Shaping a Minibinder for an Activator of Hsp90 ATPase Homologue

The surface covered by this binder includes a helical face bearing aromatic and acidic side chains, together with neighbouring strands and loops that expose prolines and polar groups. It belongs to an Activator of Hsp90 ATPase homologue 1/2-like C-terminal domain-containing protein from Alteromonadaceae. All structures and binding changes here are computed predictions, not laboratory measurements.

Target sequence: MQHNPNLMKFTVKKMALMPIPFLSQLRIISEVDFMYDFTIDGTLNARLHDVYNAFHDPNVLVRWFAPGNMMVSQFMSNFIEGGNYRLILQSPDGFQQTIVGCYQTINLDQSLCFTWRWEDTNDTTKVDIEFTCDNDTTTSIKLTQSGFNREEDMLHQQYGWIASLEKLSLVTRPQAMVA

Starting binder, with 94 residues and four helices: GKEEYRRARMFFNQMIIPLERALALSGRPEEPDREEFRRILGNFGIDADEVLDKMVEYVLISSKGHDISEEDRARLRELRRRVVDRIYEKHFKR

Predicted structure:
Amino acid sequence: MQHNPNLMKFTVKKMALMPIPFLSQLRIISEVDFMYDFTIDGTLNARLHDVYNAFHDPNVLVRWFAPGNMMVSQFMSNFIEGGNYRLILQSPDGFQQTIVGCYQTINLDQSLCFTWRWEDTNDTTKVDIEFTCDNDTTTSIKLTQSGFNREEDMLHQQYGWIASLEKLSLVTRPQAMVA
Amino acid sequence: GKEEYRRARMFFNQMIIPLERALALSGRPEEPDREEFRRILGNFGIDADEVLDKMVEYVLISSKGHDISEEDRARLRELRRRVVDRIYEKHFKR
């Protein structure tokens, strides 16, 4: 039996932005003064270029960028700094959710930064991803999503990322040379 | 209101994710661990007893993949609506 060594190990760290406690001993802290973020560290048995391309190549992205039994029903993007993207996720019952955003930083094979807004909200977050490798077949990612106003939204987004990133490890696995 | 109902829909979509994952990892894809589902739902701050049976049924149907019939899709839509309405009434309308 062949083992698939491309199992991804994720570690999640969460971090609230600095609260303002030194000036608020006798004041009510505003809810908008707390911004939540999380960081997922992971290592894939996959080539760095393939992992990076999976975040923008429509032919690859549609295979992994939906958690669980959801699917990507549409991905449209202009992959340049300042370019927009639109992503439609579809549940097995046909319910759709749309994400829109803008690429802010594109450093090919190094880092990627884009905004994330569920289309029916005004809540925009930012996704920052760093890509590194120790060798030709192993890629580490550090994914941070920041700007959540509510901890529950941050935690729910984490679940979605973990489930989607498990699929990423499968679609980016190295291929043996075929004869 | 409108925003609170949207949040209830978001909770539903997000609760499904870890439940589907738990079923997939269990090695028993047709027999969900209902106590594990209850524990997971509790992590979202939802009274699991309100929605557990419907969430179990939803996940079992949605996990059929290519075998999901149009009747199954109609049942999934009904289950979603009922759970979202209950979440909204119990947790977001106030």

Each candidate is built on and compared with the working design, the best so far, which begins as the starting binder. Residues belong to the binder unless assigned to the target.

The first candidate combines R21→Y in helix 1 with S62→A in helix 3 and is expected to hurt binding greatly. R21 forms a salt bridge with target E166, which neutral tyrosine cannot reproduce, while S62 rests against target P92 and makes a backbone hydrogen bond to target N69. Lost charge pairing is a plausible cause, but the candidate has no reliable predicted placement to inspect.

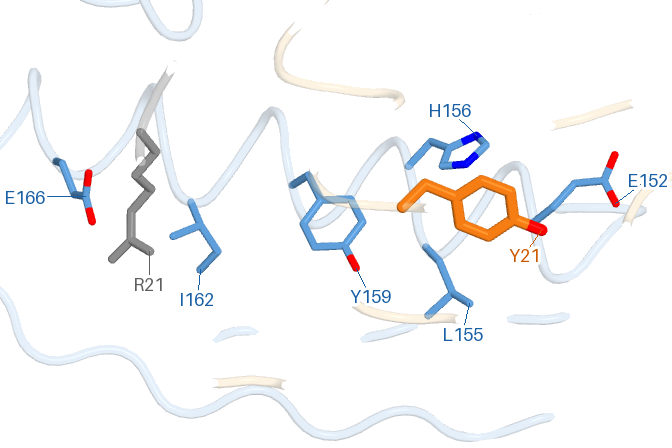
R21→Y is overlaid on the earlier pose near target Y159, I162 and E166, with the old side chain gray, the new one orange and target residues blue. These views use one predicted model apiece and draw its polar contacts as dashes; the description keeps to bonds found in a majority of the models.

N43→F in helix 2 and L76→Q in helix 4 are together expected to hurt severely. N43 has no consistent partner, whereas L76 lies against target P92 and D93. Polar glutamine may suit the proline ring less well than leucine does, though the new complex is too uncertain to confirm this.

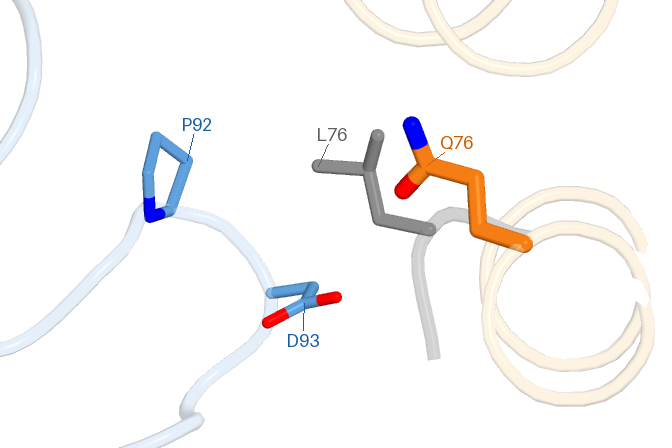
L76→Q is shown beside target P92 and D93.

Pairing F44→A in helix 2 with L76→H is expected to hurt. Alanine gives up the phenyl ring's packing against target H156 and Y159 and only grazes target P19 and I20. H76 keeps leucine's partners and adds a hydrogen bond to the backbone of target D93, and the binder shifts. The missing ring seems the likelier cause.

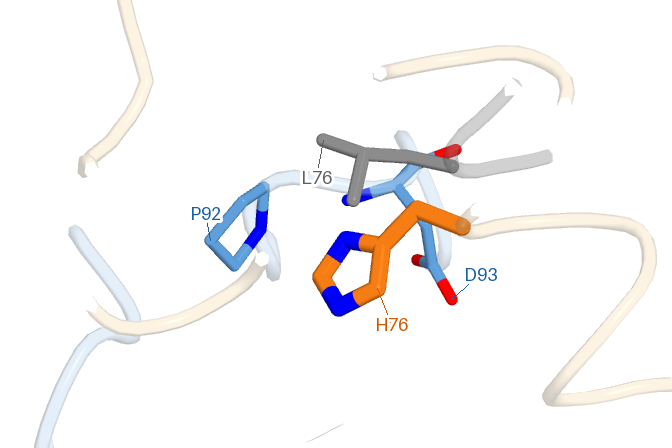
L76→H appears with target P92 and D93.

E3→D and N13→G, both in helix 1, are expected to help. Position 3 has no stable contact before or after, and glycine removes a hydrogen bond to target Q97, so local contacts do not explain the gain. Elsewhere, S63 loses its hydrogen bond to target N69, while loop residue H66 bonds to that residue's backbone and settles against target M70 and S91, which may more than compensate. Both replacements enter the working design.

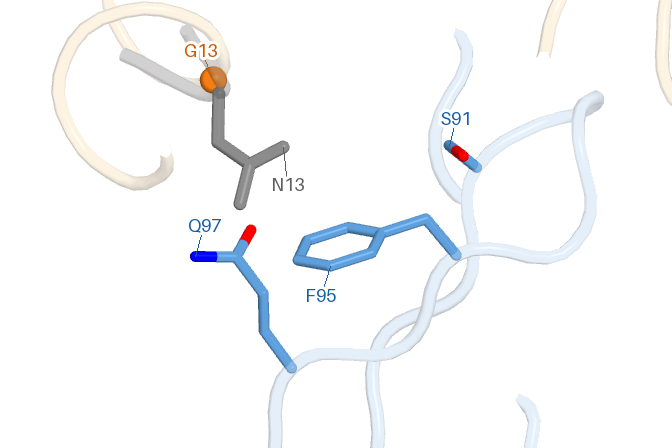
N13→G is shown near target S91, F95 and Q97.

The next candidate carries P18→F, E20→Y, G65→L and F92→N, and is expected to hurt badly. In helix 1, P18 meets target Y159, and E20 hydrogen-bonds to target N69, including its backbone. G65 in the loop and F92 in helix 4 hardly reach the target. No dependable complex emerges, perhaps because larger rings disturb the fit of helix 1.

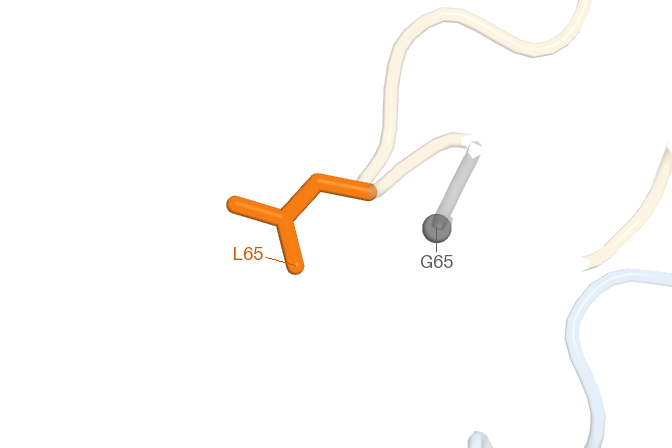
G65→L is overlaid on the earlier pose, with no target residue near enough to draw.

Together, Q14→Y, Y58→K, S63→I and G65→Q are expected to hurt greatly. Q14 in helix 1 sits against target H156, Y58 in helix 3 hydrogen-bonds to target D93, and the other two make only glancing contact. Crowding at 14 or loss of the hydroxyl at 58 could be responsible, but the new contacts cannot be assigned.

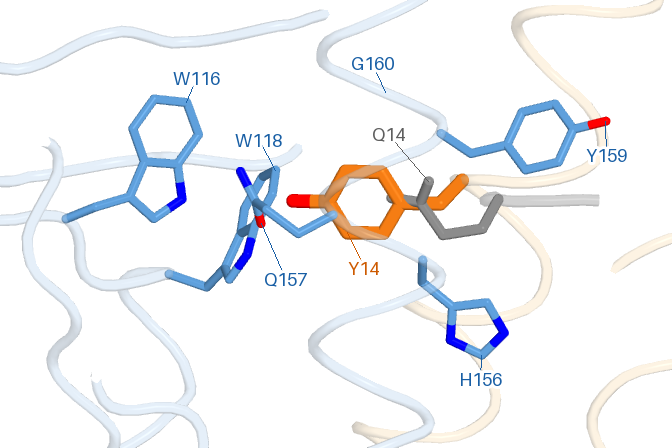
Q14→Y is overlaid on the earlier pose among target W118, H156 and Y159.

I17→T, G65→F, R80→N and F92→R make a set that is expected to hurt severely. I17 in helix 1 covers target P67. R80 in helix 4 hydrogen-bonds to target S91, pairs with the charge of target D93 and lies along target F95. Short, neutral asparagine is unlikely to do all these jobs, and the binder's position becomes uncertain.

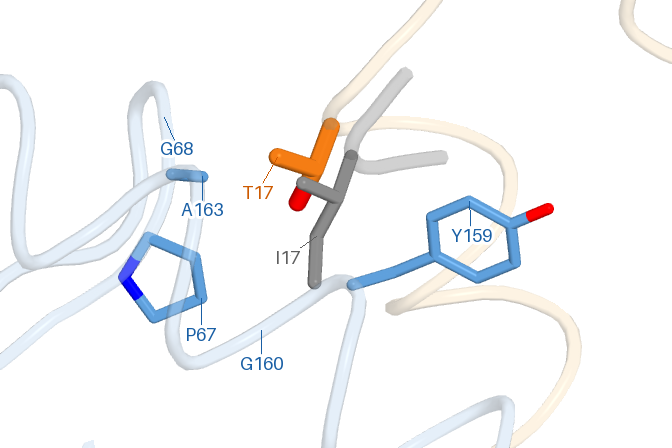
I17→T is shown with target P67, Y159 and A163.

R9→Y in helix 1, joined by F92→K, is expected to hurt by a wide margin. Tyrosine retains arginine's contact with target F95, and lysine loses only a faint touch on target E152. The cost may be indirect, since R7 loses its salt bridge to target E152 and R80 its hydrogen bond to target S91.

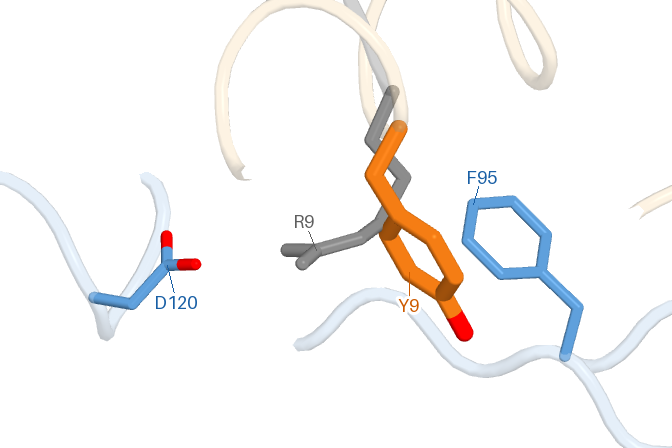
R9→Y appears beside target F95 and D120.

A candidate with Q14→S and R73→F is expected to hurt greatly. Serine offers target H156 less surface than glutamine does. In helix 4, a phenyl ring cannot donate the hydrogen bond that R73 gives to the backbone of target P92. Either loss might explain why no clear binding arrangement is predicted.

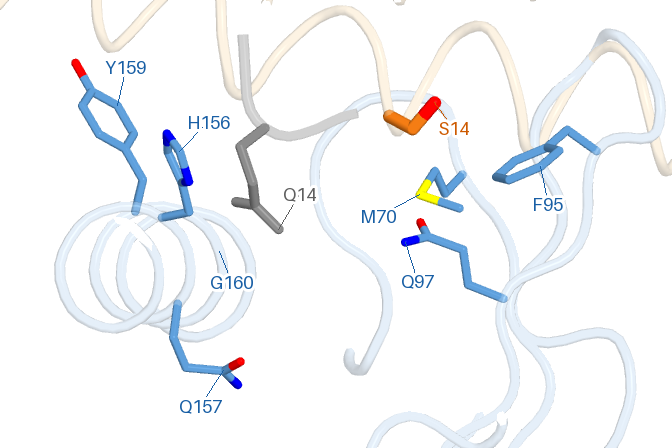
Q14→S is overlaid on the earlier pose near target Q97, H156 and Y159.

D53→E in helix 3 and H66→F are expected to hurt badly. D53 has no regular target partner, but H66 bonds to the backbone of target N69 while nestling among target M70, M71, S91 and P92. Phenylalanine lacks histidine's hydrogen-bonding nitrogens, making it the stronger suspect, although the resulting geometry is unresolved.

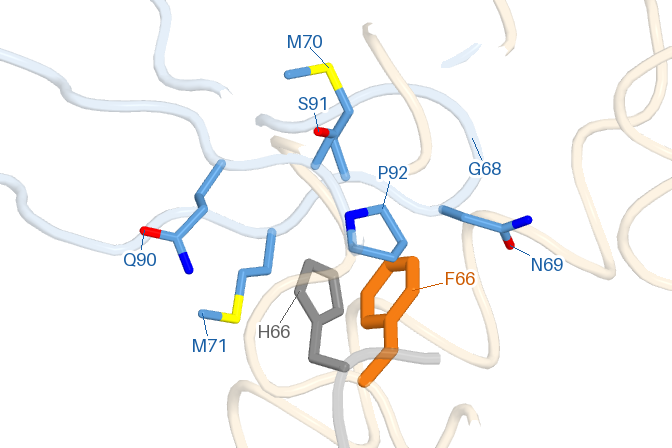
H66→F is overlaid on the earlier pose among target N69, M71, S91 and P92.

Combining R21→H with H66→W is expected to hurt severely. Tryptophan preserves the bond to the backbone of target N69 and much of the packing. H21, however, merely brushes target E166, where arginine made a salt bridge. The binder shifts, R7 loses its pairing with target E152, and E20 loses part of its hold on target N69. Lost charge and added bulk could both contribute.

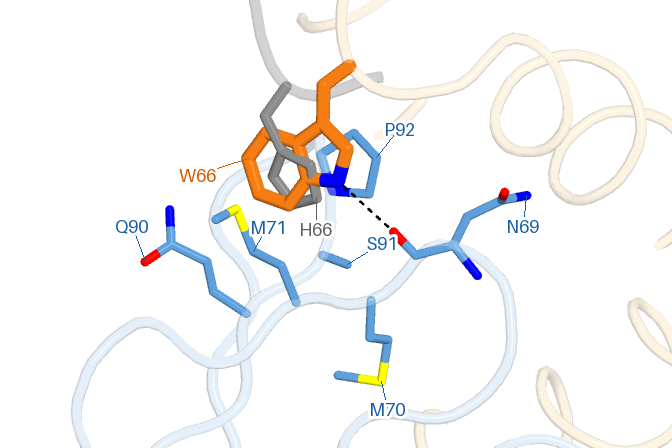
H66→W is shown with target N69, M71, Q90 and P92.

Q14→L, A24→R, S63→N and R77→A are together expected to help greatly. Where glutamine met only target H156, leucine lies against target L155, H156 and Y159, suggesting that this patch suits a branched hydrophobic side chain. Farther along helix 1, R24 gains a salt bridge to target E166. N63 remains marginal, and A77 gives up most of arginine's contact with target D93. D3 also pairs with target R150, and M10 meets target H156 as F11 leaves it. No single replacement can take the credit, and all four join the working design.

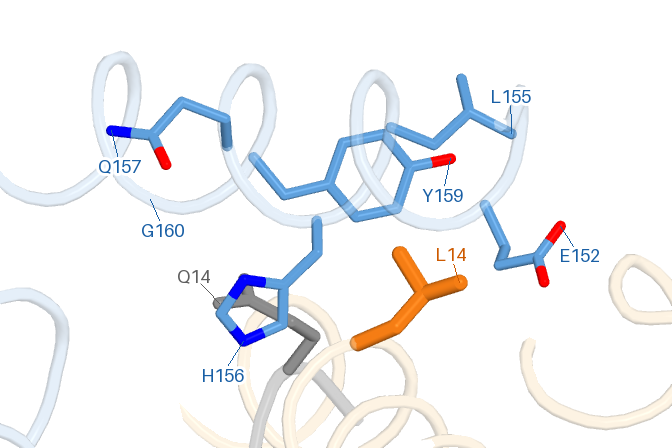
Q14→L appears with target L155, H156 and Y159.

The loop replacements G27→S and H66→L are expected to hurt badly. Position 27 makes no lasting contact in either form. Leucine at 66 loses both histidine's bond to the backbone of target N69 and its packing against target M71, S91 and P92. The binder shifts, and new hydrogen bonds from R24 and N63 to target N69 apparently fail to compensate.

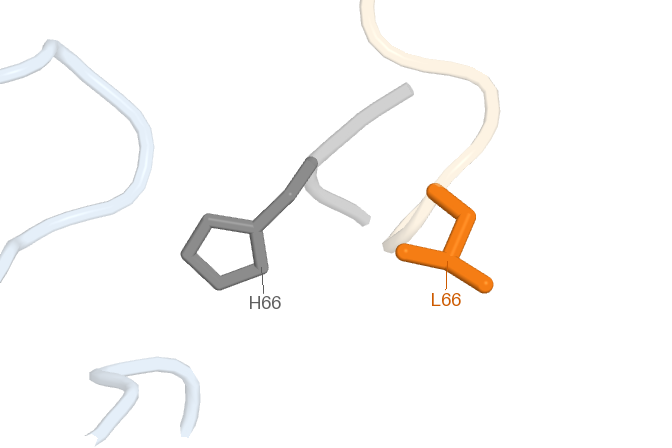
H66→L is shown with the old binder overlaid on the new pose and no target residue within drawing range.

D3→F with R80→N is expected to hurt greatly. The pair removes the charges behind salt bridges to target R150 and D93 respectively, and the binder can no longer be placed reliably. Both candidates containing R80→N fare poorly, which suggests that the arginine matters without isolating its effect.

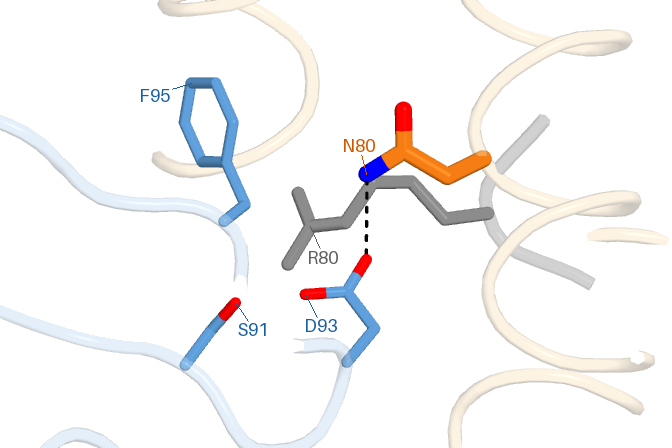
R80→N is shown beside target S91, D93 and F95.

In helix 1, F11→L and P18→M are expected to help. L11 grazes target E152, where F11 had no stable contact, and methionine keeps proline's partner, target Y159. R6 trades an unfavorable approach to target R150 for a salt bridge with target D120, although F44 and S62 lose some packing. Better charge pairing, or removal of a helix-straining proline, may account for the gain. The working design takes both replacements.

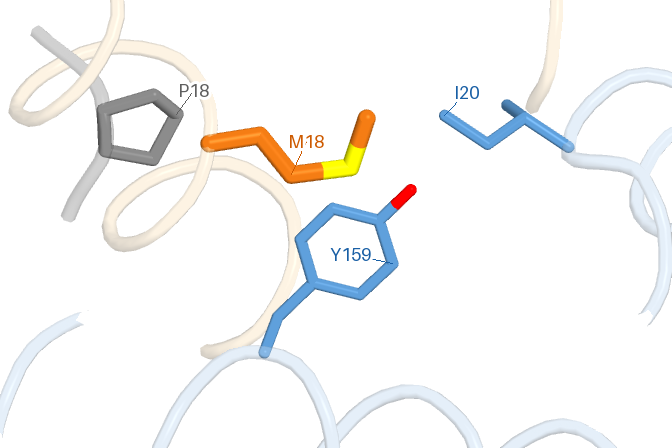
P18→M appears near target I20 and Y159.

R24→H and Y58→T together are expected to hurt severely. R24 pairs with target E166, and Y58 hydrogen-bonds to target D93. Histidine is mostly neutral, and threonine's hydroxyl has far less reach than tyrosine's, so both links are probably lost, though the predicted complex is too unsettled to show it.

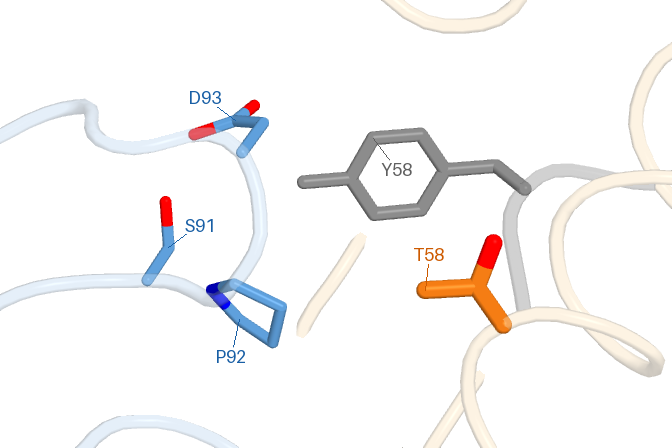
Y58→T is overlaid on the earlier pose near target S91, P92 and D93.

F44→H combined with R73→D is expected to hurt greatly. Position 44 loses a light touch on target L23. At 73, an arginine lying against target D93 becomes an aspartate that only skims target P92, possibly because the two acids repel. The binder shifts, and H66 loses its links to target N69, M71 and S91.

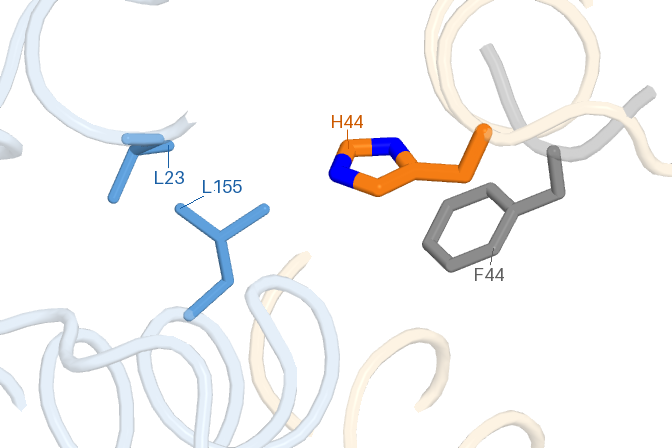
F44→H is shown with target L23 and L155.

The best design overall carries E3→D, F11→L, N13→G, Q14→L, P18→M, A24→R, S63→N and R77→A, and is predicted to bind far better than the starting binder.

Final sequence: GKDEYRRARMLFGLMIIMLERALRLSGRPEEPDREEFRRILGNFGIDADEVLDKMVEYVLISNKGHDISEEDRARLAELRRRVVDRIYEKHFKR

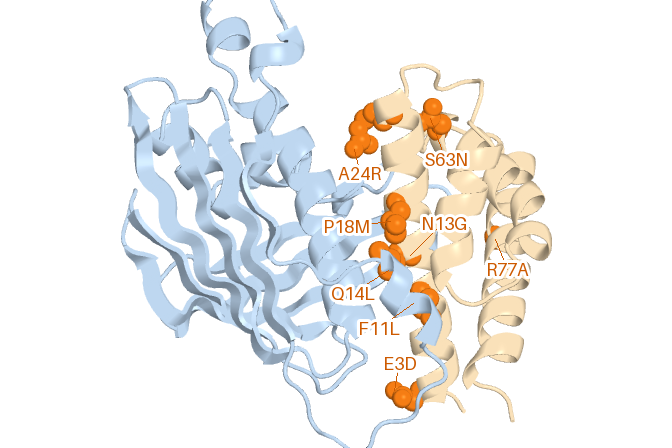
The final complex shows the target in pale blue and the binder in pale orange, with side chains that differ from the start as orange spheres.

Against this target, the predictions favor a binder whose first helix has a hydrophobic middle and charged ends. M10, L14, I17 and M18 cover the patch around target H156 and Y159. At one end, D3, R6 and R7 pair with target R150, D120 and E152 respectively, and at the other, R21 and R24 pair with target E166.

The target's loops favor polar side chains of suitable reach: glutamate at 20 and histidine at 66 for target N69, and tyrosine at 58 and arginine at 80 for target D93, supported by packing from R73 and L76. Because replacements always come in groups, these individual preferences remain inferences. With that caution, the predictions favor keeping the arginines that face target acids, and avoiding an acid near target D93, a hydrophobic substitute for H66, or shorter side chains at 58 and 80.